# Ranking minibinder variants against a Rhodobacterales enzyme

The target is 2,3-dihydro-2,3-dihydroxybenzoate synthetase, or possibly one domain of it: MTLTTTSTAPDRDWLSARLNSLLEDEGPIDPTESLIYYGLDSLRVMKLAAELNAHGIHVGFEDLAREPTLDAWTALIDARRDG

The starting design is a 65-residue minibinder: QWLSEREKQNIRYLIQAIETFLRWIREGRAKDPKILATIITLIIKGYIRLVRSIEEDREAELANN

Computed backbone of the complex, before any changes:
């Protein structure tokens, strides 16, 4: 079964590009900086969580809100994808 | 109801975030005050974004007249 979720695996590069789009910021994201500095809000967190779930990565608002950084979210995605 | 479908979806997202926060408190999972402050900040910023979206719709309606 080849669905969109299997052809574009969410990884750090995917996440970085998605965050640039969601936060309307064209520059590189400091991976240790709070995404709140870049304009993150709960609407964007919920939207991203829904997208990750559609790719088979099951995370919720509380998981992402625990440490809202590119590094932390990359590690979370890797852990939830690989088990 | 005069809200756009996007605004309605954003209201649902905001409500879901608030419900998750309240569930987290009720279950006694709010042990780290930094995480609590982060969640509250995210919800406040989500509310602000929602209000701005609605105001933009109102401005567009006025410009239509």
């Amino acid at each position: 079964m080849t669905l969109t979720t299997t052809s574009t695996a969410p990884d750090r590069d995917w996440l970085s590009a998605r965050l640039n789009s969601l936060l309307e910021d064209e520059g590189p994201i400091d991976p240790t900086e709070s995404l709140i500095y870049y304009g993150l809000d709960s609407l964007r967190v919920m939207k991203l969580a829904a997208e990750l779930n559609a790719h088979g990565i099951h995370v919720g608002f509380e998981d992402l809100a625990r440490e809202p950084t590119l590094d932390a979210w990359t590690a979370l995605i890797d852990a939830r994808r690989d088990g | 109801q005069w809200l756009s479908e996007r605004e309605k979806q954003n209201i649902r997202y905001l409500i879901q975030a608030i419900e998750t926060f309240l569930r987290w408190i009720r279950e006694g999972r709010a042990k780290d005050p930094k995480i609590l402050a982060t969640i509250i900040t995210l919800i406040i910023k989500g509310y602000i974004r929602l209000v701005r979206s609605i105001e933009e719709d109102r401005e567009a309606e006025l410009a239509n007249n």

The site is mostly helical. It combines the target's hydrophobic I36, L40, L43, V45, M46, F61 and A65 with its polar S42 and charged D41, R44, K47, E62 and R66. Two binder helices lie against it.

Each trial alters the best design so far, called the reference. All structures and binding effects are computed, so experiments might disagree.

## Trial 1

Could I35->Y, L36->V and R49->S weaken the interaction with the target?

Unlikely; they are predicted to strengthen it, and all three enter the reference. On helix 2, I35 touched only target R66, whereas Y35 also reaches A65 and hydrogen-bonds to the E62 backbone. Binder S49 trades a salt bridge with target D41 for a hydrogen bond and gives up packing, but removes a positive charge near target R44. Position 36 has no lasting contact. Relieved repulsion and the tyrosine's reach may both help, but neither is tested alone.

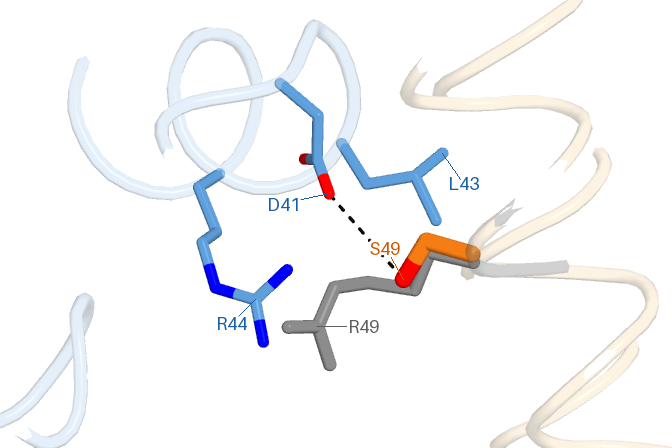
R49->S beside target D41, L43 and R44, with the old side chain gray, the new one orange and target residues blue. Dashes in these pictures mark polar contacts in a single prediction; the text goes by what most predictions agree on, which may be fewer bonds.

## Trial 2

Briefly, what do Y13->D, Y35->L and T41->I do to binding?

They are predicted to impair it. On helix 1, Y13 lay across target L43, M46 and K47, while aspartate reaches only M46. Binder L35 loses the tyrosine's hydrogen bond, and I41 only grazes target I36. Placing a short, charged group on a hydrophobic patch is a plausible cause, though the replacements cannot be separated here.

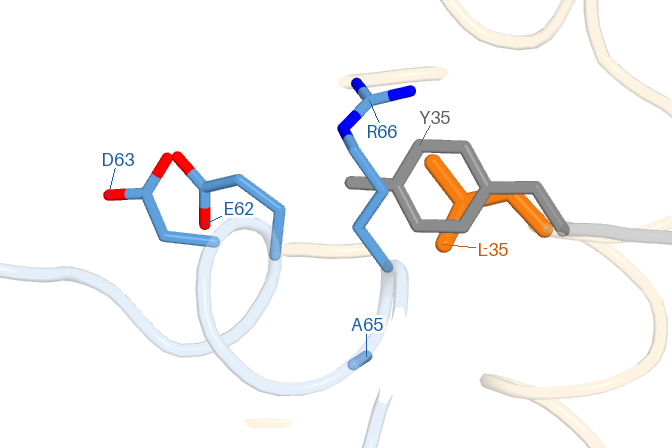
Y35->L beside target E62, A65 and R66.

## Trial 3

Is the design a worse binder than the reference after Y13->D, Y35->W and E61->A?

Yes, it is predicted to bind far worse. Binder D13 again keeps only target M46. W35 rests on target E62 and R66, without the hydrogen bond or the A65 contact, and binder position 61 makes no steady contact either way. A new salt bridge from binder R29 to target E62 apparently cannot compensate.

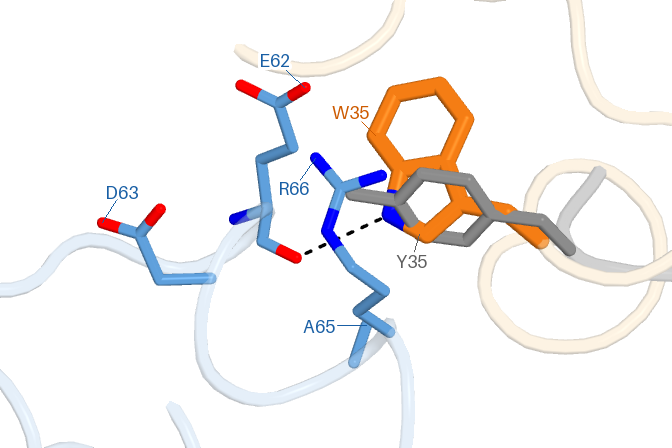
Y35->W beside target E62, A65 and R66.

## Trial 4

Does A17->Y damage binding to the target?

It does; predicted binding suffers greatly. The helix 1 alanine sits against target M46 and F61. Tyrosine adds target S42 and V45, but binder T20, T38 and L42 lose target E62, P68 and F61, respectively. The ring probably wedges apart surfaces that a methyl group allows to meet.

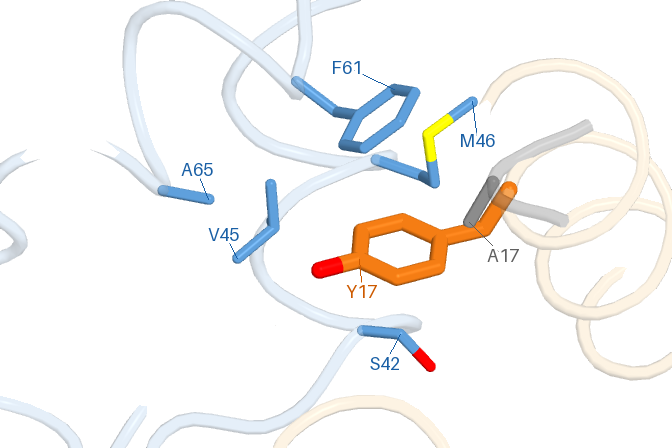
A17->Y among target S42, V45, M46 and F61.

## Trial 5

Do L14->Q, L42->A and K45->Y improve binding, or are they a liability?

They are a severe predicted liability, leaving no reliable bound structure. In the reference, binder L14 brushes target S42 and L43, and binder K45 lies against target I36 and D41. Binder L42, on helix 2, nestles among target I36, L40, D41, S42, V45, F61 and A65. Emptying that pocket is the likeliest cause, although the other replacements may contribute.

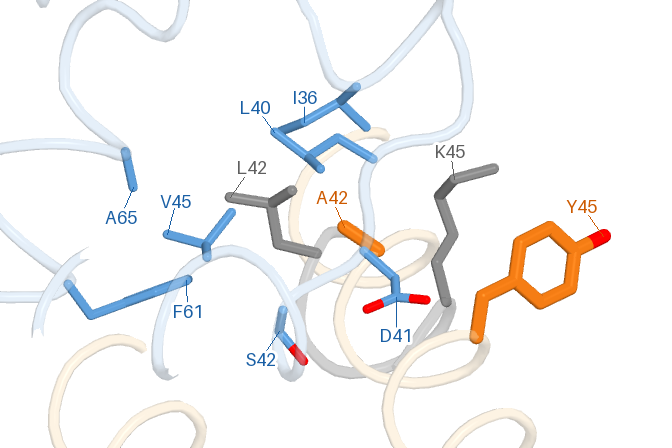
L42->A and K45->Y with target I36, L40, D41, V45 and F61.

## Trial 6

Could Y35->L alone weaken the interaction?

Unlikely; predicted binding stays similar, and the reference keeps Y35. Leucine still touches target A65 and R66 but cannot hydrogen-bond to E62, so that bond looks dispensable. So do the lost contacts of binder T20 with target E62 and binder T38 with target P68. The decline in trial 2 therefore points toward Y13->D or T41->I.

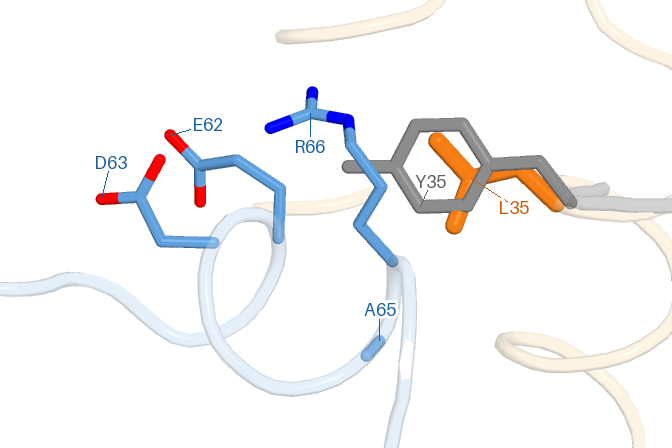
Y35->L near target E62, A65 and R66.

## Trial 7

In short, how do L14->Y, A17->F and Y35->V affect binding?

They impair it in the prediction. Binder Y14 remains peripheral, and V35 keeps only target R66. F17 adds target S42 and V45, while binder L42 loses target F61 and A65. This echoes trial 4 and suggests crowding at position 17, perhaps partly offset by new contacts such as binder F21 against target F61.

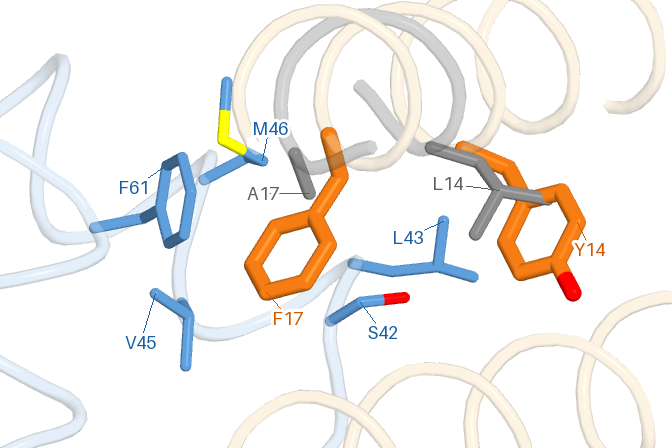
A17->F and L14->Y with target S42, L43, V45, M46 and F61.

## Trial 8

Does Y13->K make a worse binder than the reference?

Yes, it is expected to bind worse. Lysine retains target M46 and K47 but loses L43, and binder A17 parts from target M46. A broad ring probably covers this patch better than a charged side chain, whether lysine or aspartate.

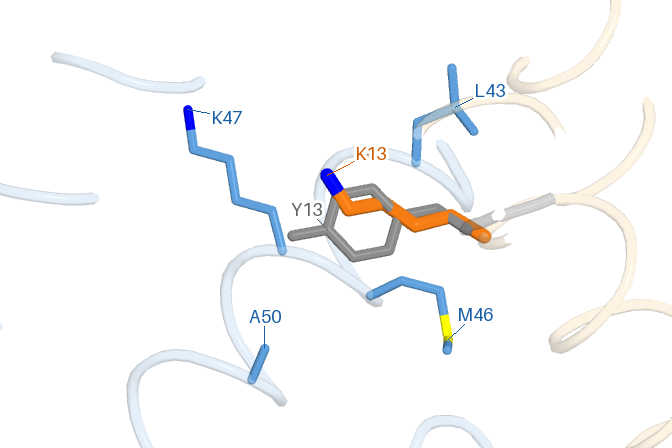
Y13->K beside target L43, M46 and K47.

## Trial 9

Does N10->W harm binding to the target?

It does; computed binding suffers. Both side chains at this helix 1 position rest on target L43, so the contacts do not explain the loss. The larger hydrophobic group gains no new partner.

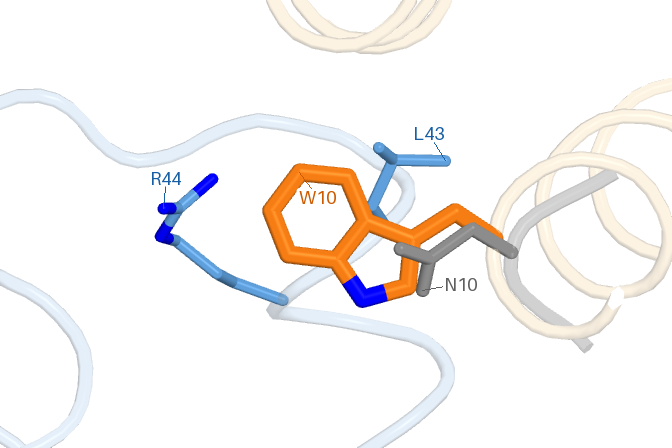
N10->W beside target L43 and R44.

## Trial 10

Does L42->S improve binding, or is it a liability?

It is a major predicted liability, and the binder can no longer be placed with confidence. The leucine filled the pocket around target I36, V45 and F61, while its backbone hydrogen-bonded to target S42. Small, polar serine presumably leaves that pocket unfilled, supporting the suspicion from trial 5.

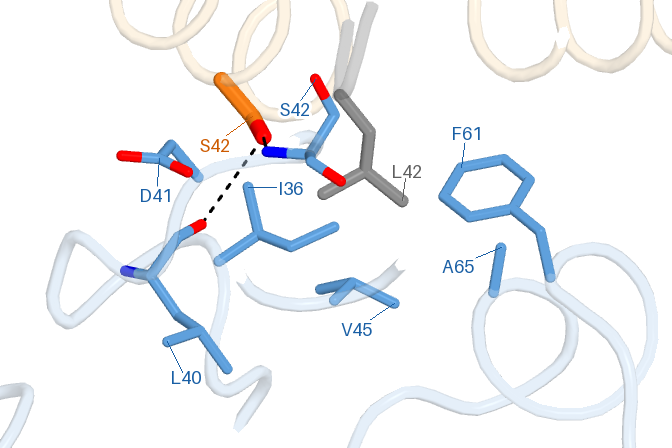
L42->S among target I36, L40, S42, V45 and F61.

## Trial 11

Could I43->T weaken the interaction with the target?

Yes, the prediction is weaker binding. The helix 2 isoleucine leans on target F61, whereas threonine only skims target S42 and F61. A smaller, more polar side chain seems a poor neighbor for that aromatic ring.

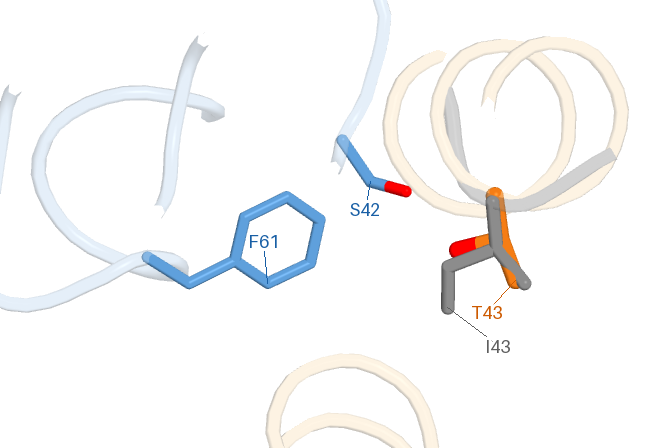
I43->T beside target S42 and F61.

## Trial 12

Briefly, what happens to binding with Y13->D, Y35->W and A37->R?

It is predicted to fall sharply. Binder D13 scarcely reaches target L43 and M46, W35 keeps only target R66, and position 37 still lacks a stable contact. Binder A17 and T20 also lose target M46 and E62, respectively. The resemblance to trial 3 implicates the shared D13 and W35 pair.

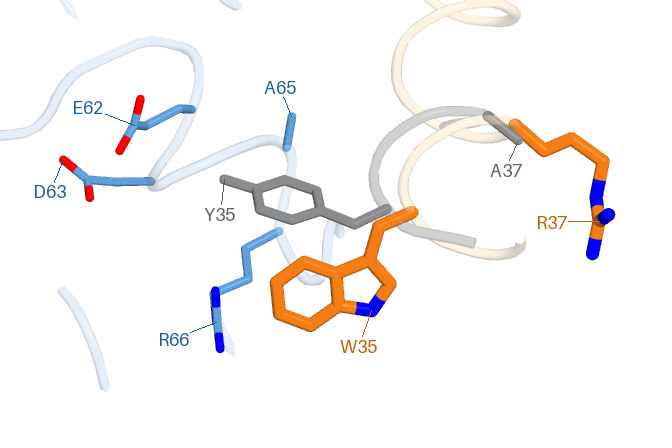
Y35->W and A37->R with target E62, A65 and R66.

## Trial 13

Is the design a worse binder than the reference after L42->F?

Yes, its modelled binding is far worse. Phenylalanine keeps the leucine's partners and backbone hydrogen bonds and even adds target P68, so lost contacts are not the explanation. The pocket may accept the rigid ring only with strain.

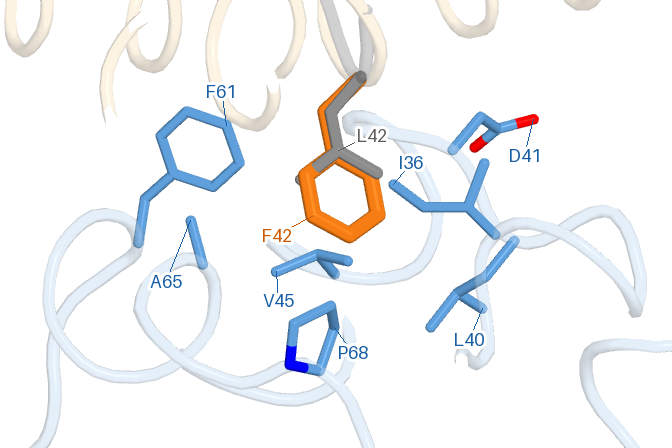
L42->F among target I36, V45, F61, A65 and P68.

## Trial 14

Does L14->F damage binding?

It doesn't; predicted binding is stable, and the reference keeps L14. Either residue on helix 1 only brushes target S42 and L43, which may explain why extra bulk is tolerated.

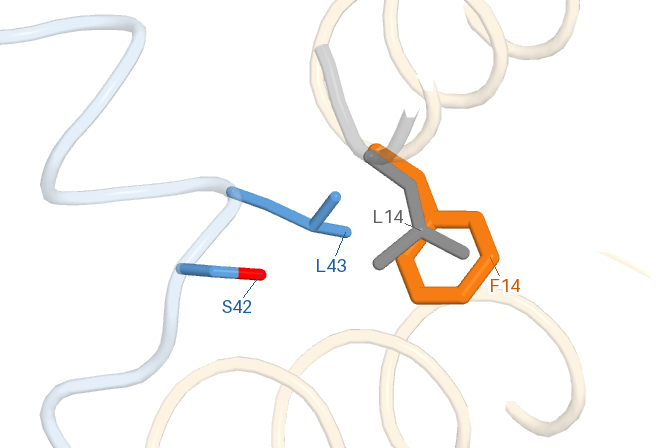
L14->F beside target S42 and L43.

## Trial 15

Does E7->T improve binding, or is it a liability?

It improves predicted binding and joins the reference. Neither residue at this helix 1 position steadily touches the target, so the contacts give no reason. An indirect effect of removing a negative charge is possible.

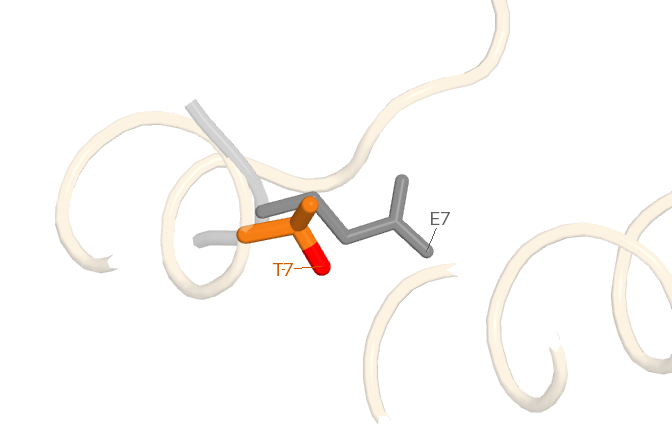
E7->T, with no target residue close enough to be drawn.

## Trial 16

Could W24->L weaken the interaction?

Unlikely; it is predicted to strengthen it, and L24 is carried forward. Both residues touch target E62 from helix 1. With leucine, binder R23 gains a salt bridge to that glutamate, although binder I43 eases away from target F61. The smaller side chain may give the charges room to pair.

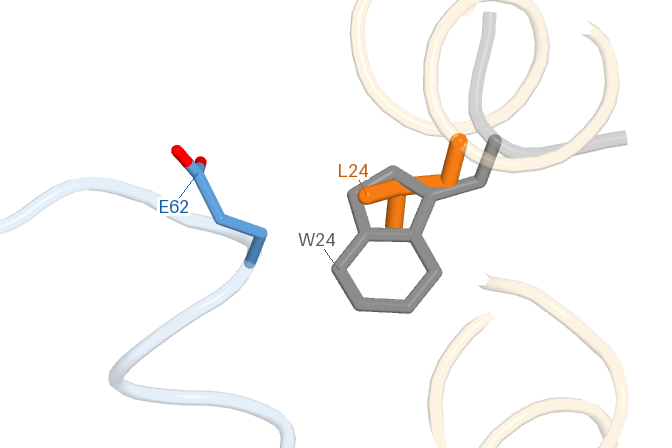
W24->L beside target E62.

## Trial 17

In brief, what do L24->Y, I39->V and I43->V mean for binding?

They are expected to impair it. Binder Y24 still touches target E62 and binder V39 still meets target F61, but V43 loses even its light touch on that ring. Target E62 also loses its salt bridge with binder R23 and its hydrogen bond with binder Y35. Renewed bulk at position 24 or thinner packing from the valines could be responsible.

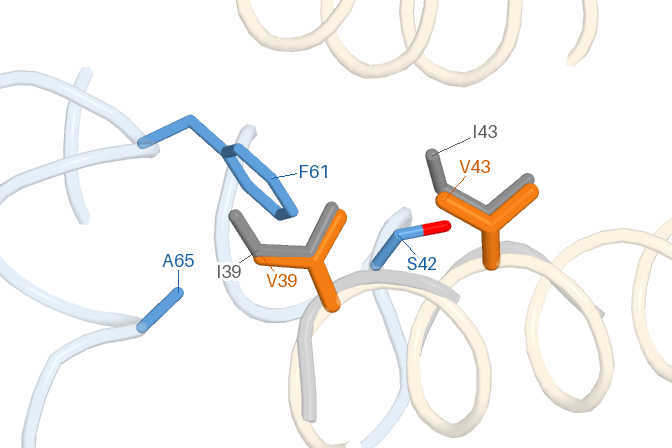
I39->V and I43->V with target S42, F61 and A65.

## Trial 18

Does K45->H make a worse binder than the reference?

No, it is predicted to bind about the same, and K45 stays. Histidine on helix 2 keeps target D41 and loses target I36, suggesting that the lysine's longer reach adds little.

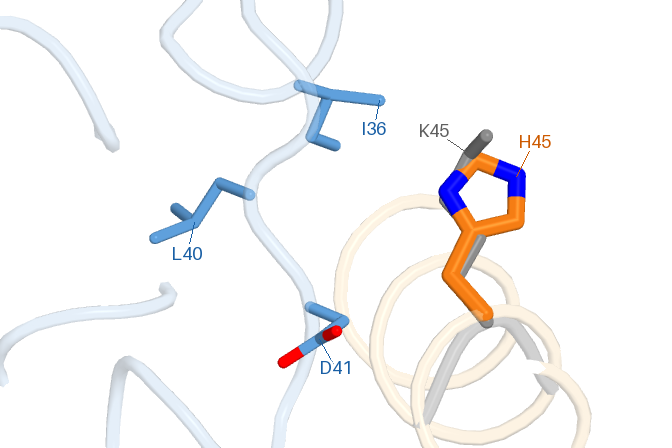
K45->H beside target I36, L40 and D41.

## Trial 19

Does I43->L damage binding to the target?

It doesn't; modelled binding holds steady, and the reference keeps I43. Both residues lightly touch target S42 and F61. Unlike threonine, leucine preserves size and hydrophobicity, which seem to matter more here than exact branching.

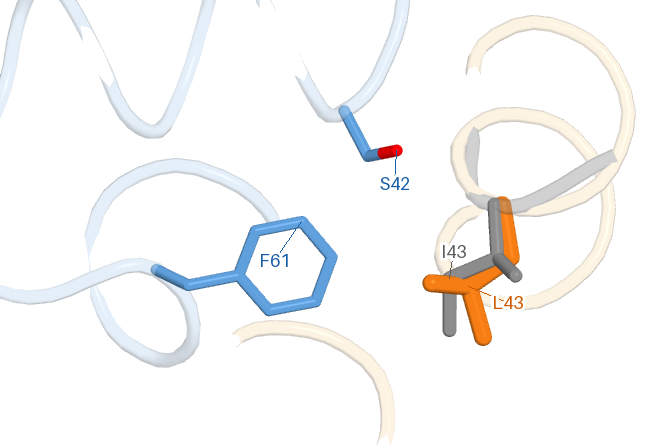
I43->L beside target S42 and F61.

## Which design ranks highest?

The variant from trial 16 does. It carries E7->T, W24->L, I35->Y, L36->V and R49->S, has a confidently modelled interface, and is predicted to bind far better than the start.

Its sequence is: QWLSERTKQNIRYLIQAIETFLRLIREGRAKDPKYVATIITLIIKGYISLVRSIEEDREAELANN

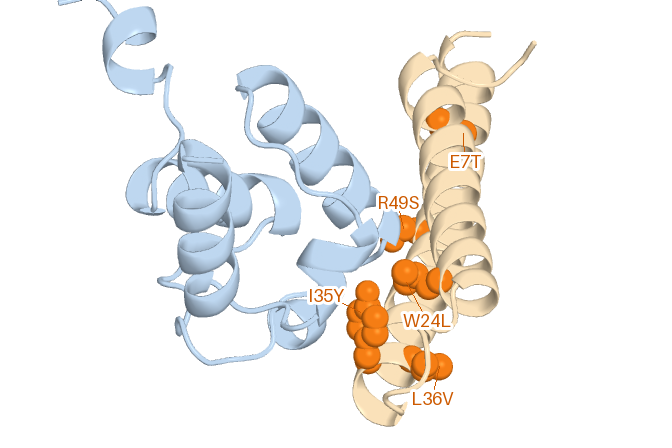
The final complex, with the target pale blue, the binder pale orange and side chains that differ from the start as orange spheres.

## What does this target want from a binder?

Above all, the predictions favor leucine at binder position 42, in the pocket lined by target I36, L40, V45, F61 and A65. They also favor tyrosine at 13 across target L43, M46 and K47, a small alanine at 17, and isoleucine or leucine at 43 beside target F61.

Around this core, tyrosine or leucine suits binder position 35, and leucine is preferred at 24, where neighboring R23 can pair with target E62. Threonine at 7 is favored for unclear reasons, and serine at 49 is supported only as part of a group. Positions 14 and 45 tolerate phenylalanine and histidine, respectively.

The predictions argue against a small or aromatic residue at binder position 42, charge at 13, a ring at 17, tryptophan at 10 and threonine at 43. Added contacts alone do not improve modelled binding; side chains that fit the available space appear to matter more.